A two-helix minibinder against a MarR family regulator

The binder covers a largely helical surface of a MarR family winged helix-turn-helix transcriptional regulator from Actinomycetes. This surface joins the target's N-terminal region to helices nearer its C-terminus, and mixes aliphatic and aromatic side chains with arginines and acidic residues.

Target sequence: MQEAGLTPLPPAELEVLRYVLDAPGVSVSTLARDLGLHASNASTMVRGLVARGLIHRDPDPHDRRSVQLRPTINAIHAMARIENAWAEIFADALGSLSDKERAALAEAVPALRALGDSLRVRRTRPQS

Starting binder, 64 residues: SRNFSEAERREIAAIAAALRVVVAEIYYQLDEEPGGLSEEERDLLYWRAFSLERAADRMEEELQ

Computed backbone of the complex, before any changes:
Amino acid sequence: MQEAGLTPLPPAELEVLRYVLDAPGVSVSTLARDLGLHASNASTMVRGLVARGLIHRDPDPHDRRSVQLRPTINAIHAMARIENAWAEIFADALGSLSDKERAALAEAVPALRALGDSLRVRRTRPQS
Amino acid sequence: SRNFSEAERREIAAIAAALRVVVAEIYYQLDEEPGGLSEEERDLLYWRAFSLERAADRMEEELQ
């Protein structure tokens, strides 16, 4: 599950990468504010991700004081492969269950969602 | 691919829900007890939760 220098990253850099993957075109200042980072720390993390080939900077044509952050095509493709590999692993594992076990699991989906929601409410996303 | 049967849709939903429970448990464990894990081990576990979460996101997007 290692692709394009994606693993392992320090958690703070990974959260920056997550933000850029979810919001292509974001400015460094917006990213820093939303993640609760000092500007110098955000800039350092962005520089590290650029050096790894995971994001790139583009000049913002509408604001010369800022740059737009976007994931590289290599990062997008690497994330897609990782996501698909996990999906295949779980689908294969589900395929090894009996029909009765699969039916029971399908009936449990609402309870699983409620459990996941309860666990997420107890936790706030880390800031570093 | 977008024309999943009702049974297939429930299966995909079950996988995504299970992945999110695993992700939440990993994050919970990382927040609760620092002992026994090196910084490198914690980074790998965090990476695991991150990648699983993105897989669940992808699966749920397929159901839209």
């Amino acid at each position: 599950m290692q692709e394009a220098g994606l693993t392992p990253l320090p958690p703070a850099e990974l959260e920056v990468l997550r933000y850029v993957l979810d919001a292509p075109g974001v400015s460094v200042s917006t990213l820093a504010r939303d993640l609760g980072l000092h500007a110098s720390n955000a800039s350092t993390m962005v520089r590290g991700l650029v050096a790894r080939g995971l994001i790139h900077r583009d000049p913002d044509p509408h604001d010369r004081r800022s740059v737009q952050l976007r994931p590289t095509i290599n990062a997008i493709h690497a994330m897609a492969r990782i996501e698909n590999a996990w999906a295949e692993i779980f689908a294969d594992a589900l395929g090894s269950l009996s029909d009765k076990e699969r039916a029971a699991l399908a009936e449990a989906v609402p309870a699983l969602r409620a459990l996941g929601d309860s666990l997420r409410v107890r936790r706030t996303r880390p800031q570093s | 691919s977008r024309n999943f049967s009702e049974a297939e849709r429930r299966e995909i939903a079950a996988i995504a829900a299970a992945l999110r429970v695993v992700v939440a448990e990993i994050y919970y464990q990382l927040d609760e007890e620092p002992g026994g894990l090196s910084e490198e081990e914690r980074d790998l576990l965090y990476w695991r939760a991150f990648s699983l979460e993105r897989a669940a996101d992808r699966m749920e997007e397929e159901l839209q």

All structures and effects described here come from computation, and none from experiment. Each variant carries one substitution in the binder and is compared with the reference, meaning the best design up to that point. The starting binder is the first reference.

1. W47S replaces a tryptophan in the binder's second helix that rests against target Leu6, Thr7, Leu14 and Ile82. Computed binding goes down sharply. The variant cannot be placed on the target with confidence, so its contacts are unknown. Serine is small and polar, and probably leaves bare the mostly nonpolar patch that the indole ring covers.

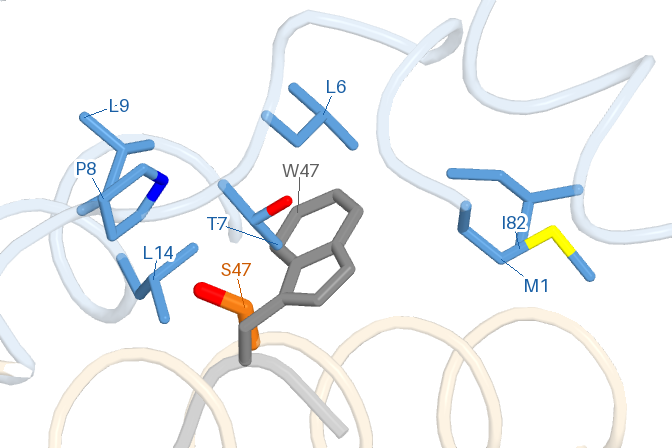
W47S beside target Leu6, Thr7, Leu14 and Ile82, with the old side chain gray, the new one orange and target residues blue. Only one of the repeated predictions is pictured each time, with dashes for its possible hydrogen bonds; only those that persist from model to model count as bonds in the text.

2. S51M, one turn along the same helix, changes a serine that hydrogen-bonds to target Trp86. The calculation disfavors the substitution and yields no reliable pose. Methionine lacks the hydroxyl that makes this bond, and its longer side chain may also crowd the space between binder and target.

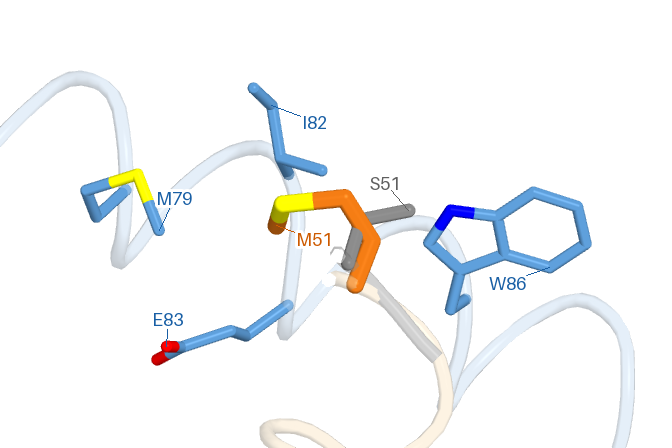
S51M with target Met79, Ile82, Glu83 and Trp86.

3. R54H alters a second-helix arginine that lies against target Leu21, Met79 and Glu83 and forms salt bridges with Asp22 and Glu83. This variant comes out behind in the prediction, and its position on the target is uncertain. Histidine is shorter and mostly uncharged, so it is unlikely to bridge the acidic groups as arginine does.

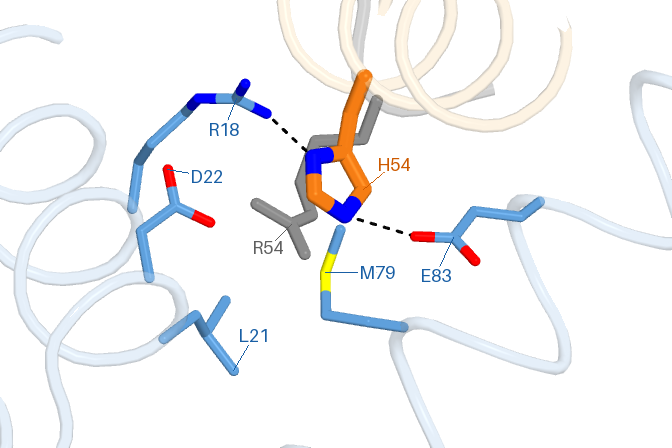
R54H among target Leu21, Asp22, Met79 and Glu83.

4. R54N puts a small amide in place of the same arginine, the partner of target Asp22 and Glu83. It is predicted to destabilize the complex greatly, more than histidine does. No dependable structure emerges, but both variants suggest a need for length and positive charge. Histidine may retain some of the nonpolar contact that asparagine gives up.

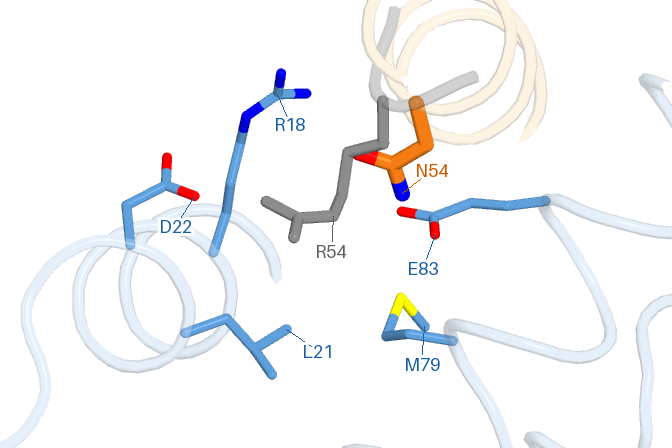
R54N with target Leu21, Asp22, Met79 and Glu83 nearby.

5. W47V returns to the tryptophan that covers target Leu6, Thr7, Leu14 and Ile82. The substitution is expected to reduce affinity, though less severely than serine. The binding geometry is again unresolved. Valine's nonpolar character plausibly softens the loss, while its small size leaves it unable to span the patch.

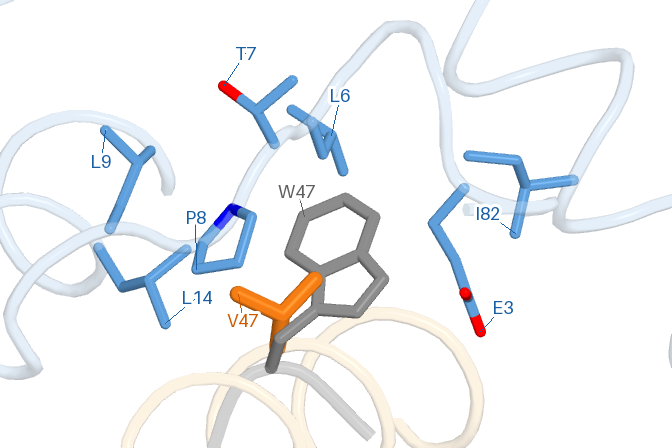
W47V near target Leu6, Thr7, Leu14 and Ile82.

6. R20M changes a first-helix arginine that only grazes target Arg120. Computed binding goes up. Methionine makes equally marginal contact with Arg120, and the hydrogen bond from binder Tyr28 to target Arg122 disappears, so the contacts do not explain the gain. Removing a positive charge beside a target arginine may relieve repulsion. R20M is carried forward as the new reference.

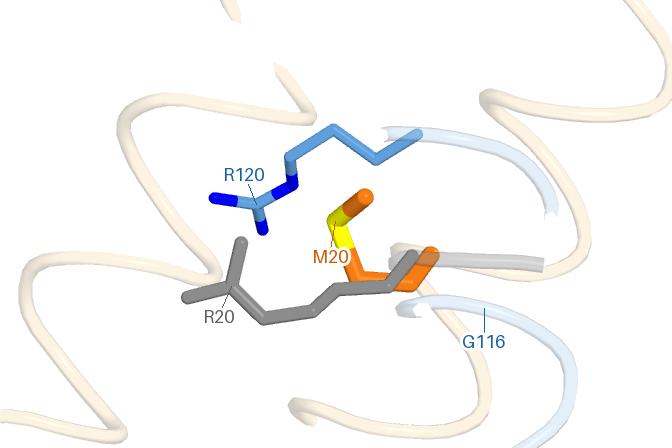
R20M next to target Gly116 and Arg120.

7. A18P replaces an alanine within the first helix that sits against target Phe90. The variant comes out far behind in the prediction, without a trustworthy pose. Proline cannot donate a backbone hydrogen bond and tends to bend a helix, which could displace the neighboring nonpolar residues that face the target.

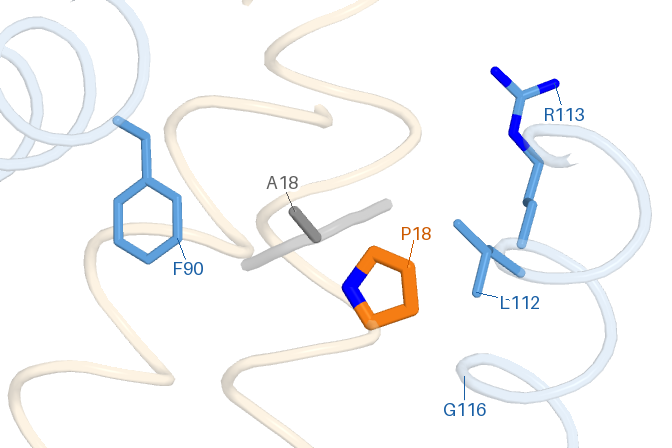
A18P, laid onto the earlier design's pose, with target Phe90, Leu112, Arg113 and Gly116.

8. E53H changes a second-helix glutamate that, in the reference, forms salt bridges with target Arg18 and Arg120 and also lies along Arg120. A large drop in affinity is predicted. The model does not settle on an arrangement for the complex. The likely cause is loss of the negative charge, which suits a position flanked by arginines from distant parts of the target chain.

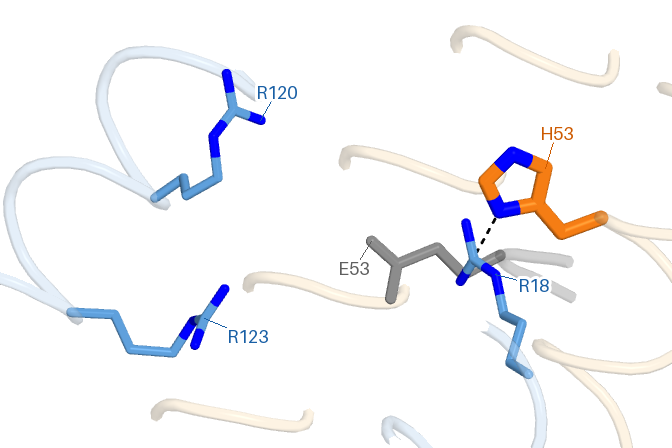
E53H with target Arg18, Arg120 and Arg123.

9. L19F introduces an aromatic ring for a first-helix leucine in contact with target Phe90. The substitution is disfavored by the calculation. Phenylalanine keeps that contact and reaches target Trp86 and Ala87 as well, while binder Met20 comes against target Gly116. The wider contact does not account for the result; the rigid ring may fit less comfortably than leucine.

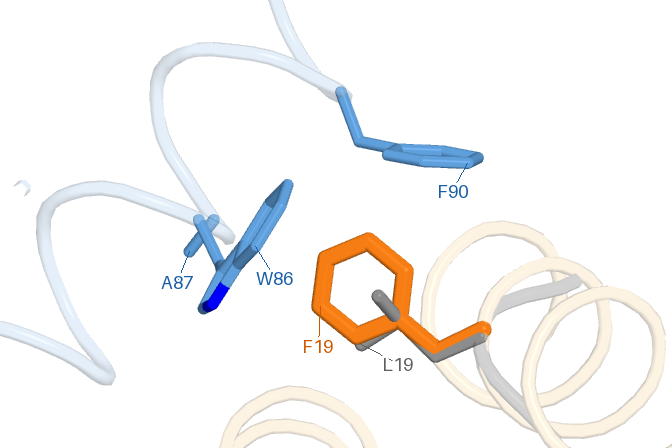
L19F facing target Trp86, Ala87 and Phe90.

10. L63M alters a leucine at the end of the second helix that scarcely reaches target Arg113. Computed binding goes down. Methionine remains just as peripheral, while binder Ala13 gains contact with target Val109 and binder Glu53 gains a salt bridge to target Arg123. These additions leave the decline unexplained, and the reference keeps its leucine.

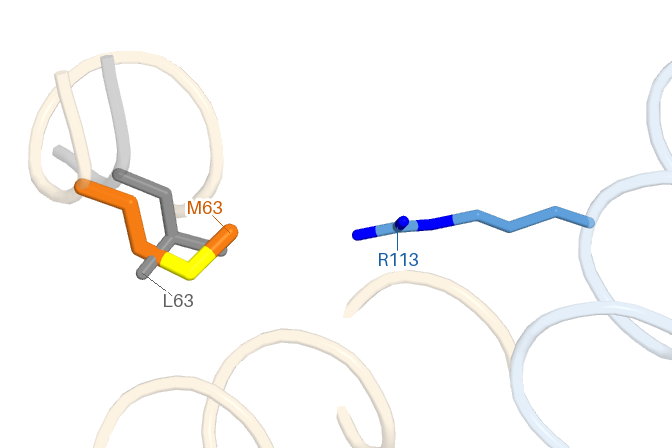
L63M and target Arg113.

11. M59S shortens a second-helix methionine that has only a light contact with target Ala87 in the reference. It is predicted to destabilize the complex markedly, and no credible pose is obtained. So small a contact hardly explains so large an effect. Methionine may help hold the binder's helices together, and serine is also less inclined to form a helix.

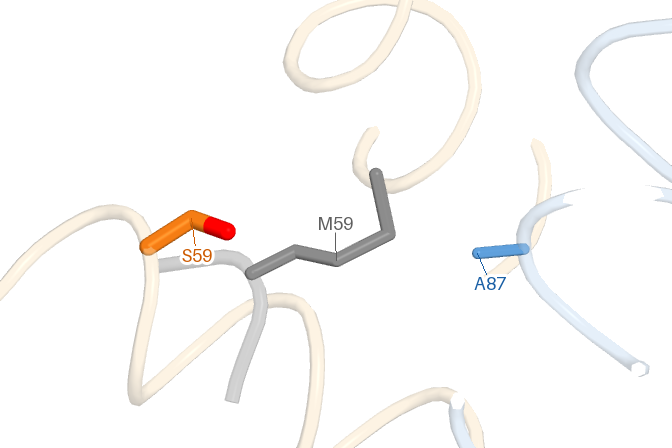
M59S, superimposed on the earlier design's pose, near target Ala87.

12. F50L replaces a second-helix phenylalanine lodged against target Leu14, Arg18 and Met79. The calculation strongly disfavors this variant and leaves its placement in doubt. Leucine preserves hydrophobicity, so size and shape probably matter here. A flat ring can cover the nonpolar side chains while also lying alongside the arginine.

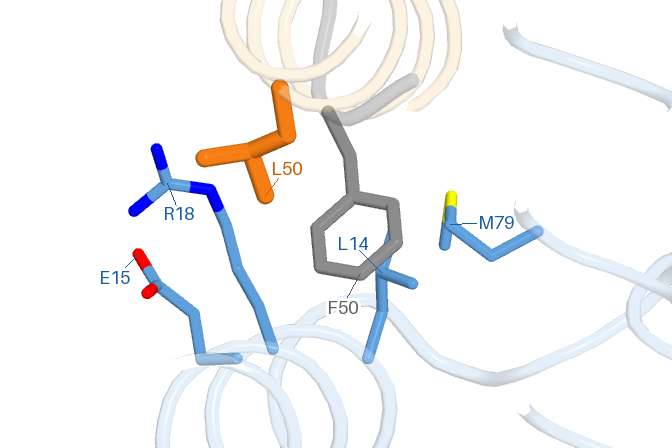
F50L among target Leu14, Glu15, Arg18 and Met79.

13. R48N changes a second-helix arginine that lies against target Trp86. The substitution is expected to reduce affinity greatly. With no firm model of the complex, the reason can only be inferred. Arginine offers an indole ring both a long aliphatic stem and a possible cation–π interaction, and asparagine supplies neither.

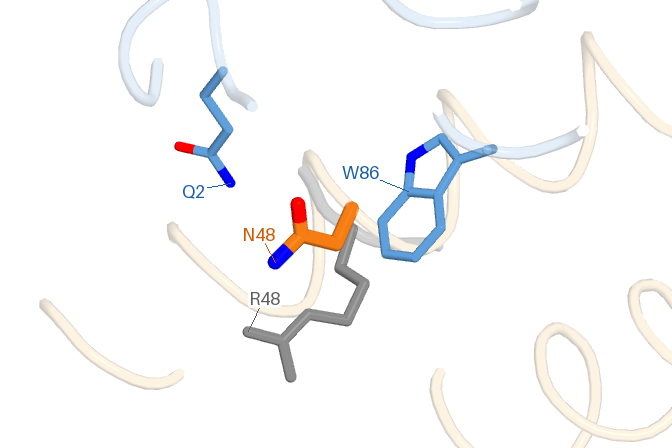
R48N, placed in the earlier design's pose, with target Gln2 and Trp86.

14. E53R reverses the charge of the glutamate that pairs with target Arg18 and Arg120. Computed binding falls steeply, and the variant has no well-defined position on the target. An arginine here would be expected to repel both former partners. Since mostly neutral histidine also fares very poorly, losing the carboxylate may be enough to explain both results.

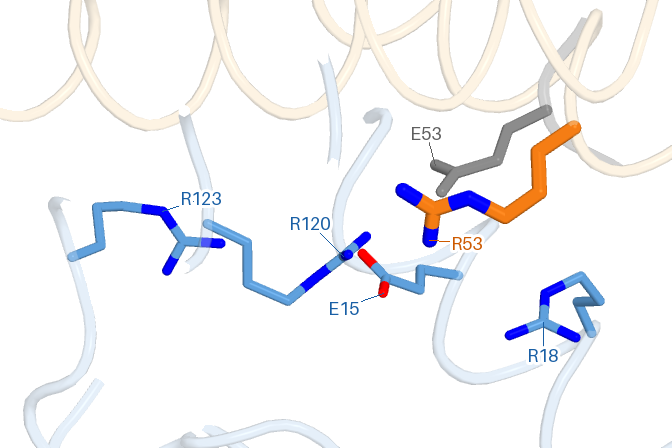
E53R with target Glu15, Arg18, Arg120 and Arg123.

15. A55H enlarges a second-helix alanine that sits against target Glu83. In the prediction this variant trails the reference by a wide margin. Its contacts cannot be assigned reliably. A methyl group touching the target implies a close approach of the helices, probably too close to admit an imidazole ring.

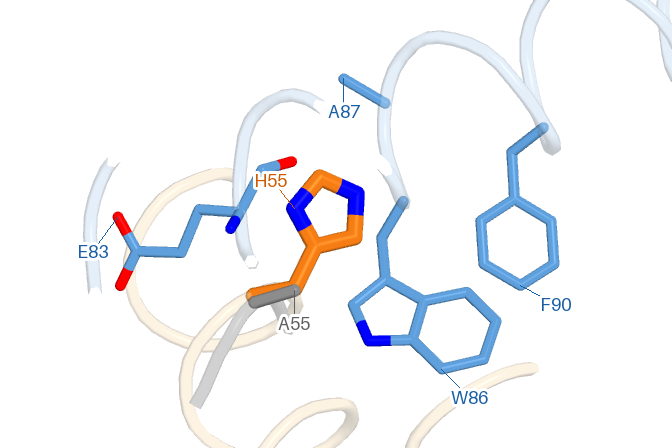
A55H beside target Glu83, Trp86, Ala87 and Phe90.

16. D57W replaces a second-helix aspartate that forms a salt bridge with target Arg120. The complex is predicted to be much less stable, and its geometry is uncertain. Tryptophan removes the charge pairing and brings a bulky ring into a polar neighborhood. Either could be responsible, and this variant does not separate them.

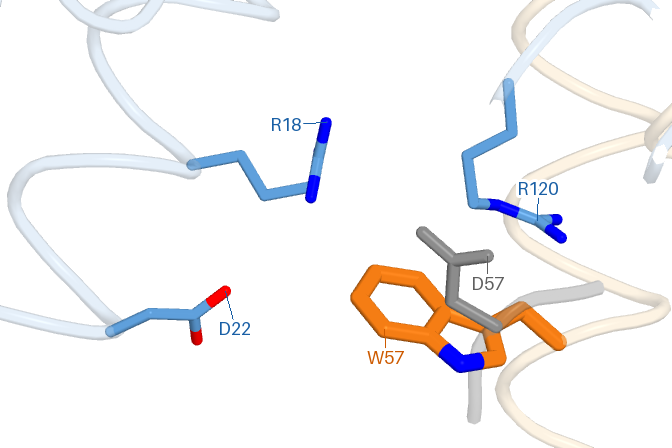
D57W with target Arg18, Asp22 and Arg120.

17. L52M exchanges a second-helix leucine, in contact with target Trp86, for an unbranched side chain of similar size. The substitution is expected to enhance affinity greatly. Methionine keeps the contact with Trp86 and extends to target Phe90; its flexibility and polarizable sulfur probably suit these aromatic rings. The surrounding interface also shifts. Binder Tyr27 moves from target Arg123 to Leu119, binder Asp31 gains a salt bridge with target Arg122, binder Trp47 adds target Met79, and binder Ile15 loses target Phe90. These adjustments may contribute too. The reference becomes R20M+L52M.

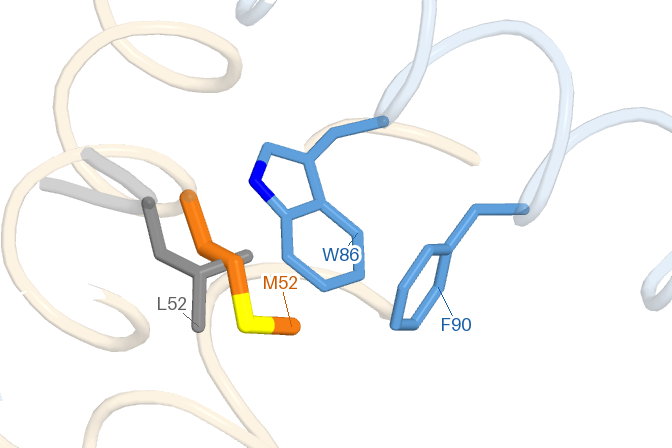
L52M with target Trp86 and Phe90.

18. E32Q neutralizes a glutamate at the end of the first helix that makes no persistent contact with the target. Computed binding is essentially unchanged. Glutamine likewise finds no lasting partner, consistent with a position whose charge matters little to recognition. The substitution is not retained.

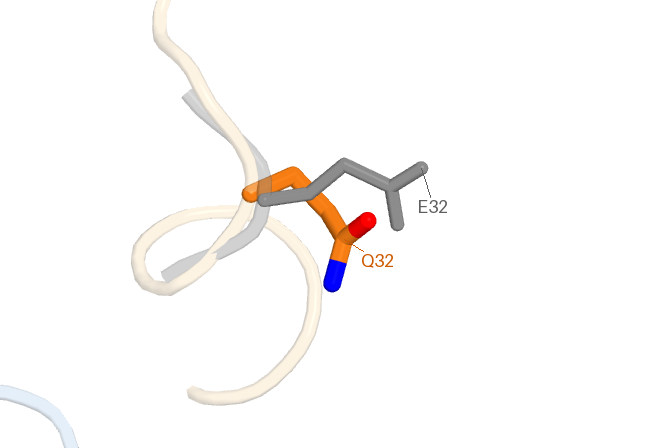
E32Q, with no target residue close enough to be drawn.

19. E33R reverses a charge in the loop between the binder's helices, where the glutamate has no regular target partner. The variant comes out about level in the prediction. Arginine also stays clear of the target, and a new contact between binder Arg10 and target Ala103 brings no evident benefit. The reference is unchanged.

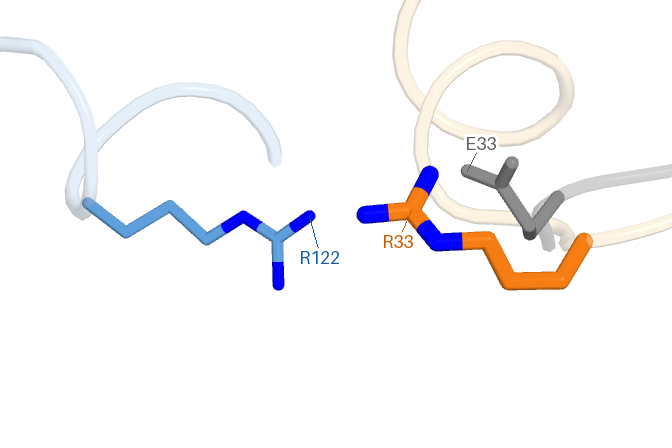
E33R with target Arg122.

The best design overall is R20M+L52M. It comes out far ahead of the starting binder in the prediction, and its interface is modelled with confidence.

Final binder: SRNFSEAERREIAAIAAALMVVVAEIYYQLDEEPGGLSEEERDLLYWRAFSMERAADRMEEELQ

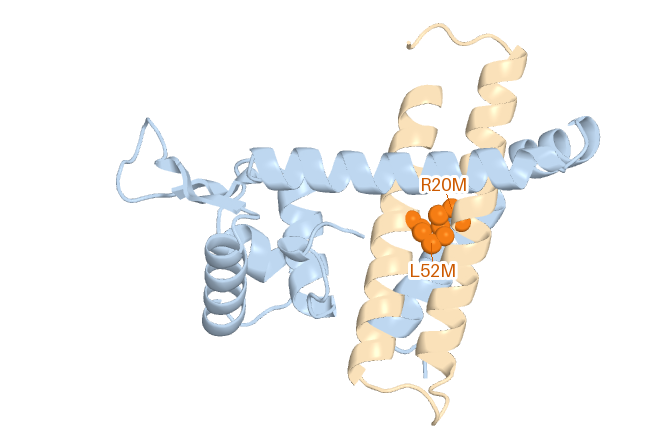
The whole final complex, with the target pale blue, the binder pale orange and the side chains that differ from the start shown as orange spheres.

The predictions favor a binder whose second helix matches this target closely in shape and charge. They call for large aromatic side chains at two positions: Trp47 over target Leu6, Thr7, Leu14, Met79 and Ile82, and Phe50 against target Leu14, Arg18 and Met79. Around target Trp86 they favor the long side chain of Arg48, the small hydrogen-bonding Ser51, and a flexible Met52 that also reaches target Phe90. Position 55 is best left small, as alanine, beside target Glu83.

The favored charges complement the target locally. Binder Arg54 spans target Asp22 and Glu83, while acidic residues at 53 and 57 suit the region of target Arg18 and Arg120. Near Arg120, neutral methionine is preferred to arginine at binder position 20. The first helix adds nonpolar contact with target Phe90, Leu94 and Leu112, with Ala18 preferred to proline and Leu19 to phenylalanine.

The calculations argue against shrinking the aromatic residues, shortening Arg48 or Arg54, removing the acids at 53 and 57, or adding bulk at 51 and 55. They also favor keeping Met59 and Leu63, although these make little contact with the target, whereas the charge changes tried at 32 and 33 make no appreciable difference. Additional contacts alone do not ensure better predicted binding.